# Mutating a minibinder against a GIY-YIG domain-containing protein

Target, from Candidatus Berkelbacteria bacterium RIFCSPLOWO2_01_FULL_50_28 (possibly one domain of the protein): MHWVYVLLGKEQRLYFGQTNNLRKRLLDHNEGKSVATKPYRPWKIVYLEGYASRLDALDREKKLKQFGQSYARLKKRIGHCLQDG

Starting 63-residue minibinder: SGPYDFDEMKEAGLVVLENYNASDEKIKKFEKIFDKKESLAKKGEISFTPADYWKLIKSILRQ

Here is the predicted structure of the unmutated complex.
């Protein structure tokens, strides 16, 4: 399966990604192996969506990135759904 | 690939719960509910898509 995910980091930073190995990718982010995500560790998964097709997952990731950029002020709504966790 | 892989969905759910440092009680509850939903979905009695299971994960984390 191909996973499209949204991470919430320090300073309310959002990171949008796609992977076929969620466990390894999340560890890589939280272990500081990516320059883009290292400064805002730790990262929590606030959205996850699975696809059978890699192409569908890549298309969804692009749309989520575009949506997330215009939705930055509403990121509290995503975090609100997970605040009790 | 076309069909959902329930084993991969369950593993991904455990990854999320571990990311939130979920208690053993929450993990056991997730596994019990997931296994029941998987069984019902394989019988054709419910829909249990990756989108539906994200709702399950959020419900467990909220408790």
């Amino acid at each position: 399966m191909h996973w499209v995910y949204v991470l919430l980091g320090k300073e309310q930073r959002l990171y949008f990604g796609q992977t076929n190995n969620l466990r390894k990718r999340l560890l890589d982010h939280n272990e500081g192996k990516s320059v883009a995500t290292k400064p805002y560790r730790p990262w929590k998964i606030v959205y996850l969506e699975g696809y059978a097709s890699r192409l569908d997952a890549l298309d969804r990731e692009k749309k989520l990135k575009q949506f997330g950029q215009s939705y930055a002020r509403l990121k509290k709504r995503i975090g609100h759904c997970l605040q009790d966790g | 690939s076309g069909p959902y892989d329930f084993d991969e969905m369950k593993e991904a759910g455990l990854v999320v719960l571990e990311n939130y440092n979920a208690s053993d009680e929450k993990i056991k509850k997730f596994e019990k509910i997931f296994d029941k939903k998987e069984s019902l979905a394989k019988k054709g009695e419910i829909s249990f898509t990756p989108a539906d299971y994200w709702k399950l994960i959020k419900s467990i984390l909220r408790q």

The site spanned the target's M1 and W3, a helix carrying L22, R23 and L26, and the stretch from W43 to Y51, mostly strand. The binder covered it with helix 1, helix 3 and the loop before helix 3.

All structures and binding changes here were computed, not measured. Mutations are in the binder, and each candidate was built on and compared with the reference, the best design up to that point.

## 1. Y20H + K55R

Modelled with the target, Y20H + K55R seemed a stronger binder and became the reference. On helix 1, Y20 had rested against target K44 and I45. The smaller histidine kept the K44 contact and a hydrogen bond to the I45 backbone, though both it and binder W54 stopped packing against I45. Position 55, on helix 3, had no lasting target contact with either side chain. These contacts don't explain the gain, and neither mutation can claim it alone.

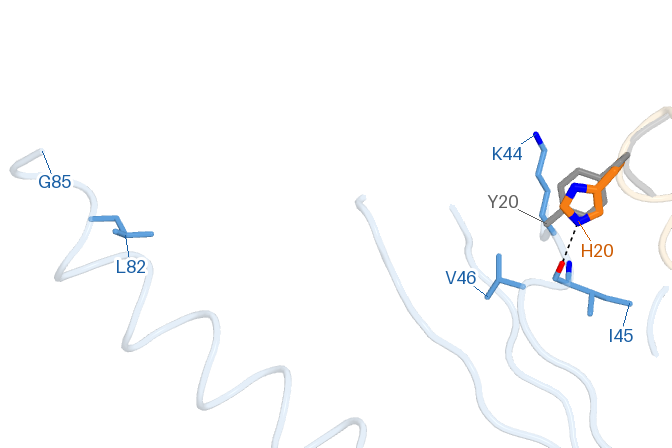
Y20H near target K44, I45 and V46, with the old side chain gray, the new one orange and target residues blue. These views use one predicted model apiece and draw its polar contacts as dashes; the description keeps to bonds found in a majority of the models.

## 2. V15Y + E18W

V15Y + E18W was predicted to reduce affinity sharply, and the model could not place the binder reliably. V15 had nestled against target L22 and R23, while E18 formed a salt bridge with R23. Two large aromatics probably crowded this helix-to-helix contact, and tryptophan could not replace the negative charge.

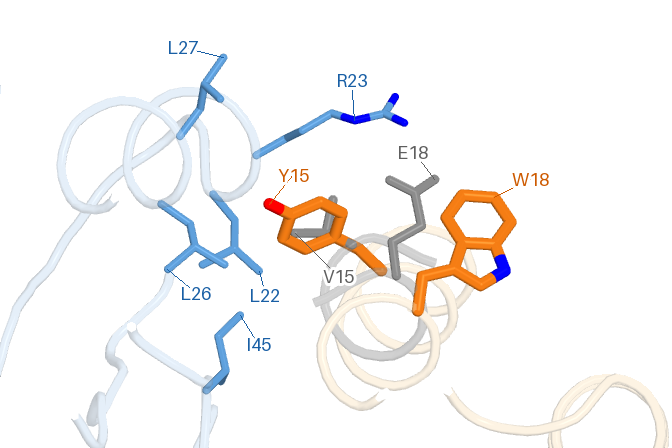
V15Y + E18W with target L22, R23 and L26.

## 3. E8F + Y53E

E8F + Y53E came out as strongly affinity-lowering in the prediction, with no dependable binding geometry. E8, on helix 1, had touched target M1 and hydrogen-bonded to its backbone, which a phenylalanine side chain cannot do. Y53, on helix 3, had leaned on target W3, where glutamate would put a charge beside an aromatic ring. Either could have been costly.

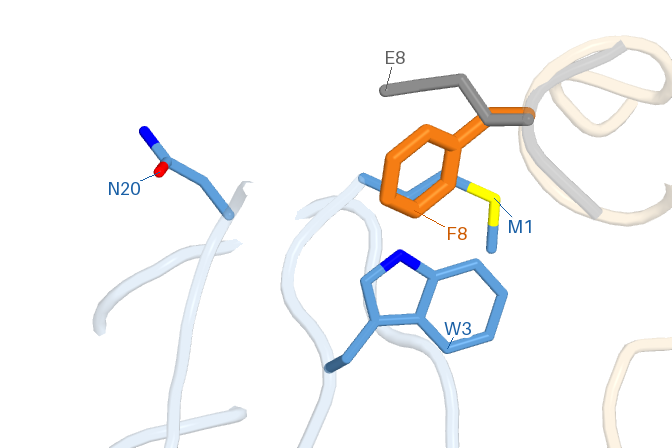
E8F overlaid on the reference pose, near target M1 and W3.

## 4. E8L + N19P

Grafting E8L + N19P onto the reference greatly loosened its predicted grip and left its placement uncertain. N19 had lain against target L26 and K44 and hydrogen-bonded to the backbone of W43 and I45. Proline lacks that side-chain amide and tends to distort helices. Leucine also removed the polar group facing target M1, so the blame may be shared.

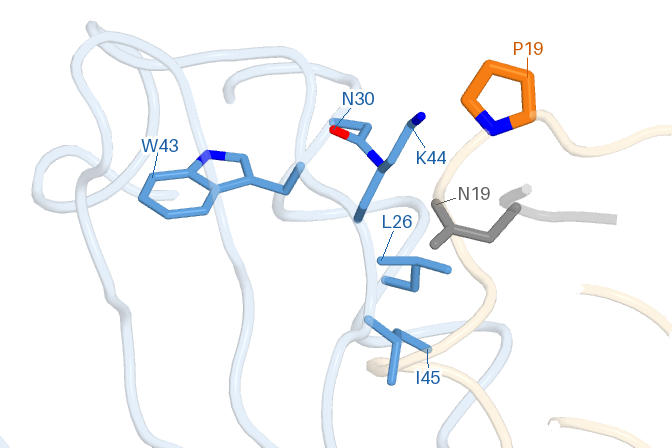
N19P overlaid on the reference pose, near target L26, W43, K44 and I45.

## 5. E11K + A12E

For E11K + A12E, the model expected binding to fall steeply and found no convincing arrangement. E11, on helix 1, had formed a salt bridge with target R23, which lysine would repel. A12 had sat against target W3, and glutamate likely brought too much bulk and charge to that nonpolar spot.

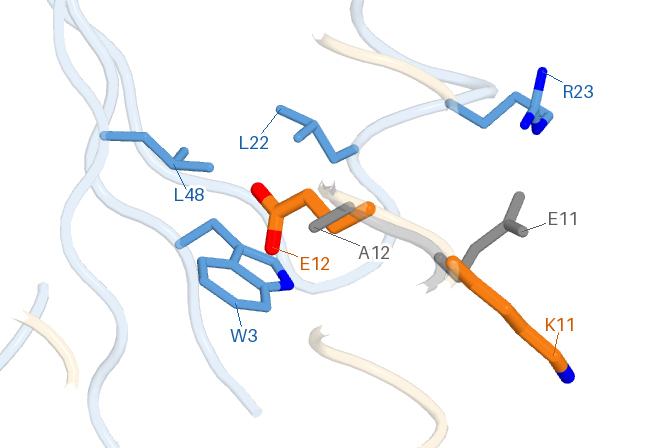
E11K + A12E overlaid on the reference pose, near target W3 and R23.

## 6. W54T

W54T underperformed the reference by a wide margin in predicted binding. From helix 3, the tryptophan had covered target V46, Y47 and L48, whereas threonine only grazed L48. As a lone mutation, this was good evidence that the strand needs a large hydrophobic surface against it.

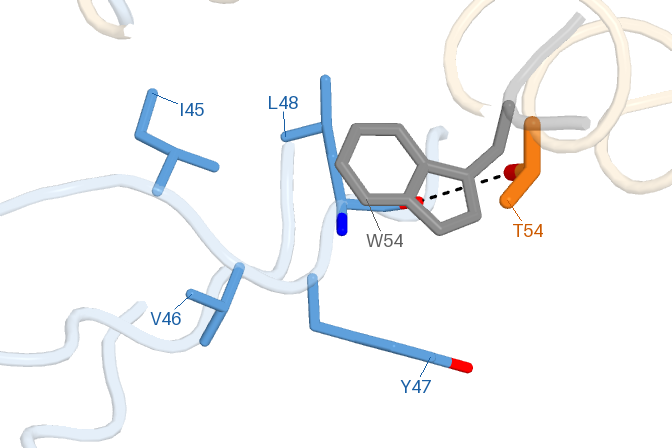
W54T with target V46, Y47 and L48.

## 7. E11D + L14V

The modelled E11D + L14V variant seemed no different as a binder, so the reference stayed. Aspartate kept the salt bridge to target R23 despite its shorter reach. Nearby on helix 1, L14 had only brushed R23, and valine made no persistent contact. Preserving the charge while losing a marginal contact apparently cost little.

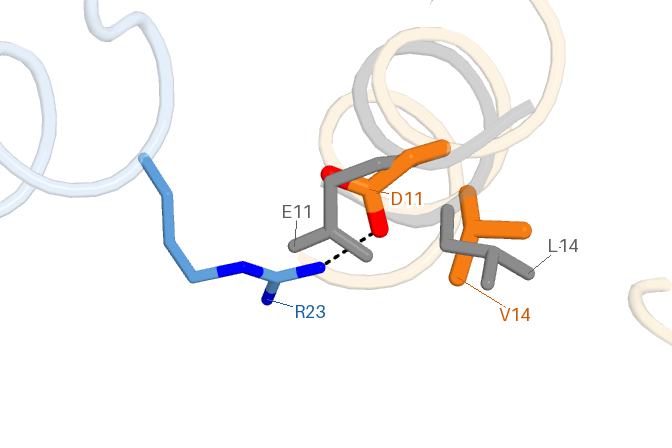
E11D + L14V beside target R23.

## 8. E8H + A12L

The prediction for E8H + A12L was a large loss of affinity, without a trustworthy pose. Histidine may not have reproduced the E8 hydrogen bond to target M1. Leucine suits a tryptophan neighbor chemically, but the space A12 occupied beside target W3 may have been too small for it.

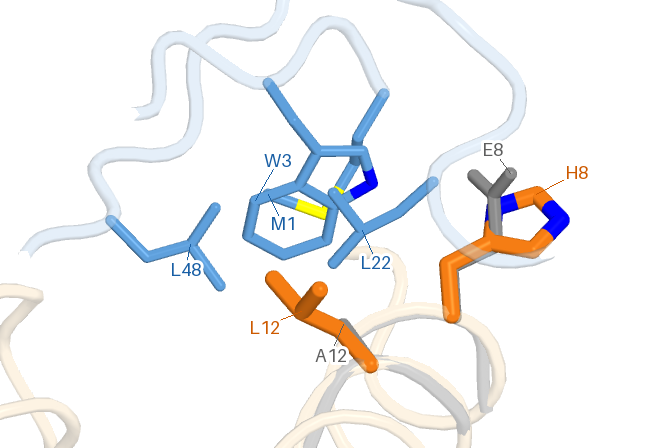
E8H + A12L overlaid on the reference pose, near target M1, W3, L22 and L48.

## 9. E8R + A12G

E8R + A12G was computed to be affinity-lowering and was not kept. Arginine still touched target M1 but lost the backbone hydrogen bond. Glycine made only glancing contact with target W3, L22 and L48, where alanine had sat firmly on W3. Binder Y53 gained contact with target L48, but the E11 salt bridge to target R23 disappeared. Glycine may also have made helix 1 floppier.

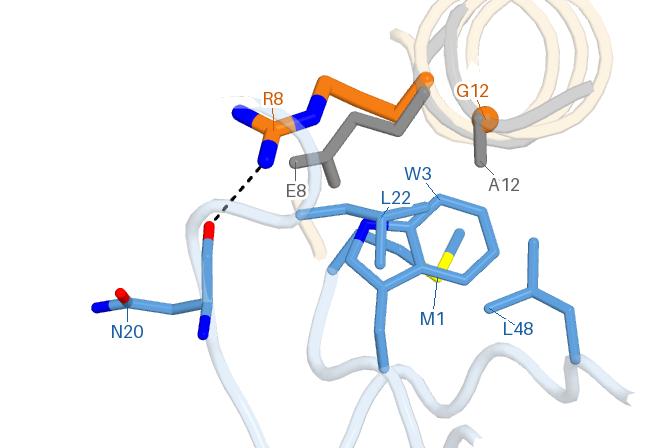
E8R + A12G near target M1, W3, L22 and L48, with the reference overlaid on the new pose.

## 10. E11S + E18N

Adding E11S + E18N badly weakened the predicted grip, and no clear binding mode emerged. Both glutamates had paired with target R23. Serine and asparagine are polar but neutral, so the result suggests that this arginine needs at least one acidic partner.

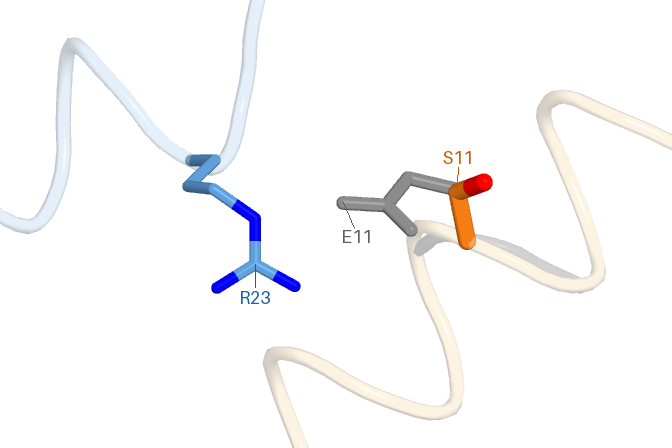
E11S overlaid on the reference pose, beside target R23.

## 11. E8L + W54Y

With E8L + W54Y, binding was expected to drop heavily, and the pose was unreliable. Tyrosine kept an aromatic ring for target V46, Y47 and L48 but added a hydroxyl that might be awkward to bury. However, E8L again removed the side chain that hydrogen-bonded to target M1, so this was no clean test of tyrosine.

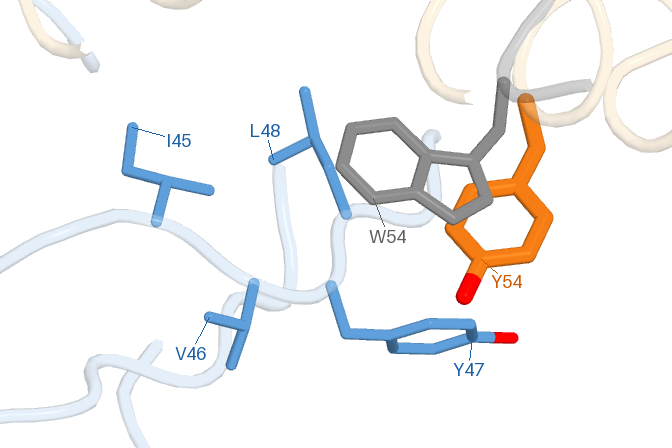
W54Y overlaid on the reference pose, near target V46, Y47 and L48.

## 12. E11L + P50D

E11L + P50D fell far short of the reference in predicted binding, and the model could not settle its position. Leucine could not form the E11 salt bridge to target R23. In the binder's loop, P50 had rested on target G50, and aspartate replaced that rigid, nonpolar ring with a charge. Their separate effects remained unknown.

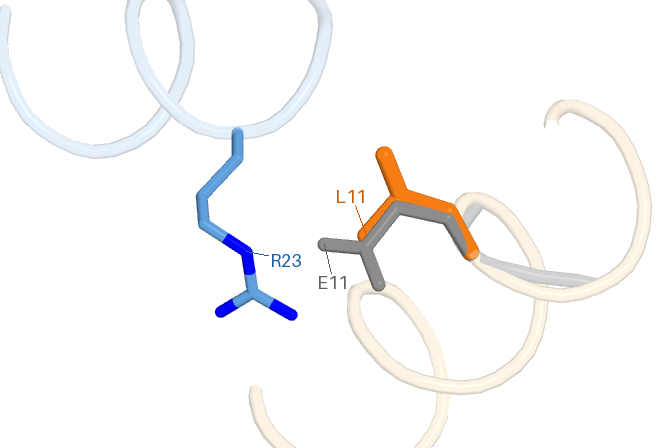
E11L overlaid on the reference pose, beside target R23.

## 13. F6Y + W54F

In the modelled complex, F6Y + W54F looked like a stronger binder, and it became the reference. Phenylalanine covered target V46, Y47 and L48 just as tryptophan had. Position 6, on helix 1, had no stable target contact before or after.

Binder P50 and A51 each gained a backbone-to-backbone hydrogen bond with target G50, and P50 also reached target W3, while binder D5 lost contact with target M1. The smaller ring may have let the loop settle closer, although F6Y could have contributed indirectly.

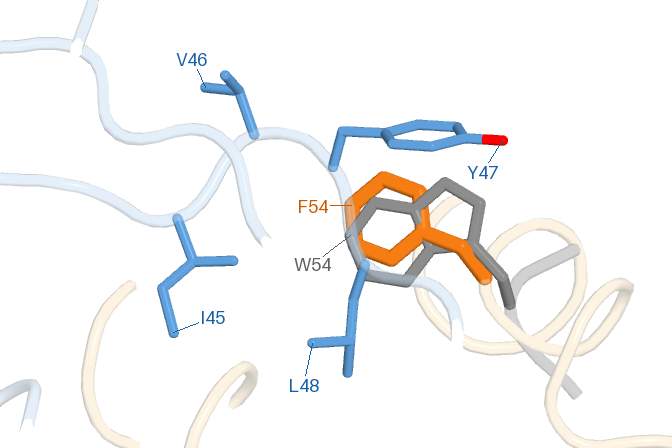
W54F with target V46, Y47 and L48.

## 14. E8D + E11Y

E8D + E11Y was predicted to be strongly affinity-reducing, and the binder adopted a different pose. D8 left target M1, instead touching N21 and L22 and hydrogen-bonding to W3 and the backbone of L22 and R23. Y11 lay against target L22 and R23 with no salt bridge. These new contacts evidently did not make up for the original arrangement.

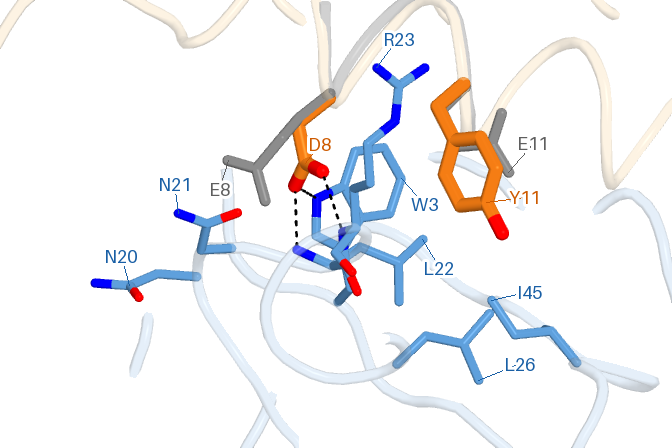
E8D + E11Y near target W3, N21, L22 and R23, with the reference overlaid on the new pose.

## 15. V15N + E18N

V15N + E18N lowered computed affinity severely and gave no credible placement. Asparagine at 15 put a polar amide where valine had met target L22 and R23, and at 18 it removed a salt bridge to R23. As in candidate 2, losing both the compact hydrophobe and the acid was the likely problem.

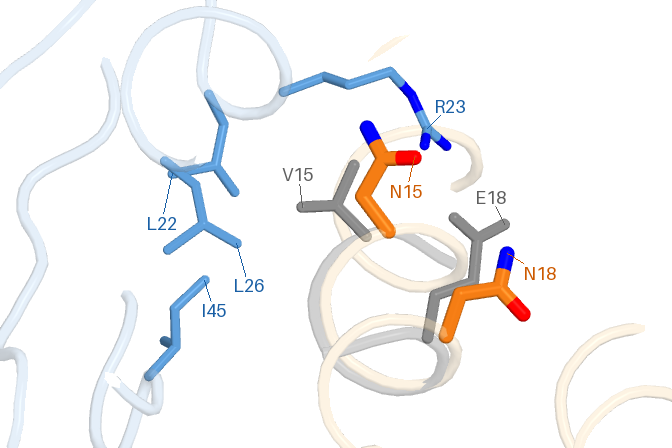
V15N + E18N overlaid on the reference pose, near target L22, R23 and L26.

## 16. A51T

A51T improved the predicted grip and was carried forward. This loop position traded its backbone hydrogen bond with target G50 for contact with target Y51. Threonine's extra bulk presumably reached the tyrosine where alanine could not, while binder P50 kept its own hydrogen bond to target G50.

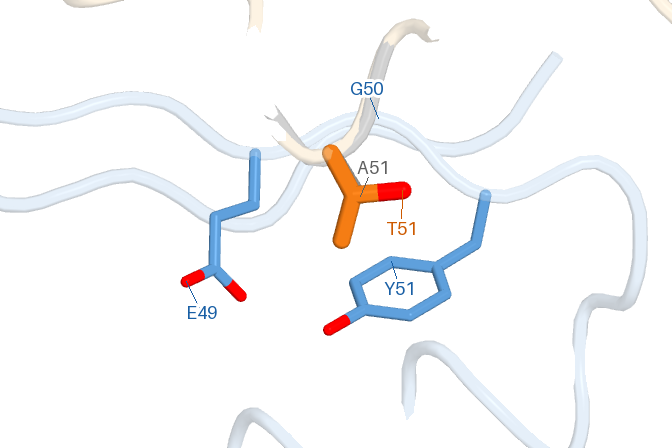
A51T with target E49, G50 and Y51.

## 17. V16I

For V16I, the model expected binding to fall, so the reference stayed. On helix 1, isoleucine kept valine's contact with target I45 and added target L82. Binder I57 also reached L82, and binder K58 formed a salt bridge with target D84. However, binder M9 and P50 lost target M1, and P50 lost W3. The extra carbon may have nudged the binder toward the target's C-terminus at the expense of more useful contacts.

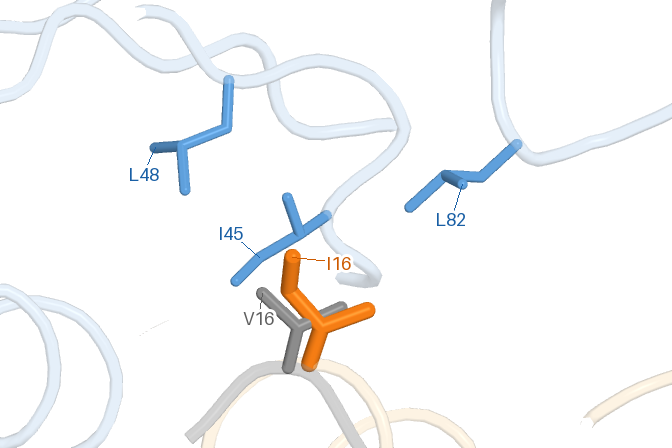
V16I with target I45, L48 and L82.

## The final design

Candidate 16 was the best overall, carrying F6Y + Y20H + A51T + W54F + K55R. Its predicted binding was far better than the starting design's, and its interface was modelled with confidence.

Final sequence: SGPYDYDEMKEAGLVVLENHNASDEKIKKFEKIFDKKESLAKKGEISFTPTDYFRLIKSILRQ

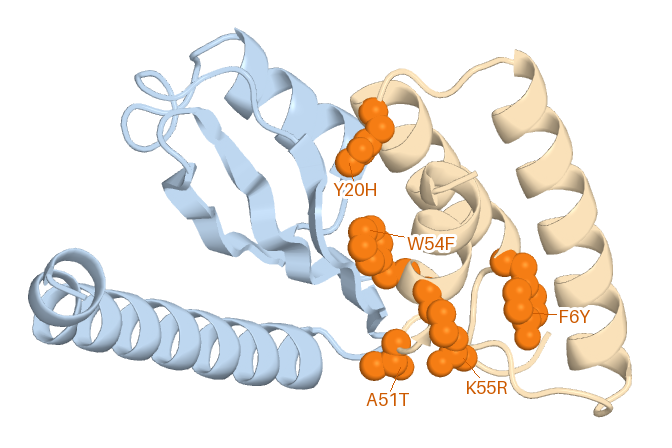
The final complex, with the target pale blue, the binder pale orange and side chains that differ from the start as orange spheres.

## What this target wants

Along the target strand, the predictions favor a large aromatic at binder position 54, covering V46 to L48, with phenylalanine in the best design. They also favor threonine at 51 against target Y51, and valine over isoleucine at 16 against target I45. The best model kept binder N19 and H20 hydrogen-bonded to the backbone of the target's W43 to I45 segment.

Around target R23, they favor acids at binder positions 11 and 18, with glutamate or aspartate at 11, and a compact hydrophobe at 15. At target M1 and W3, they favor keeping the binder's hydrogen-bonding E8, small A12 and nonpolar contacts from M9, P50 and Y53.

The predictions argue against a small polar residue at 54, removing the acids around target R23, bulk at 12 or 15, and proline at 19. Only the mutations W54T, A51T and V16I were tested alone, so the other preferences are less certain.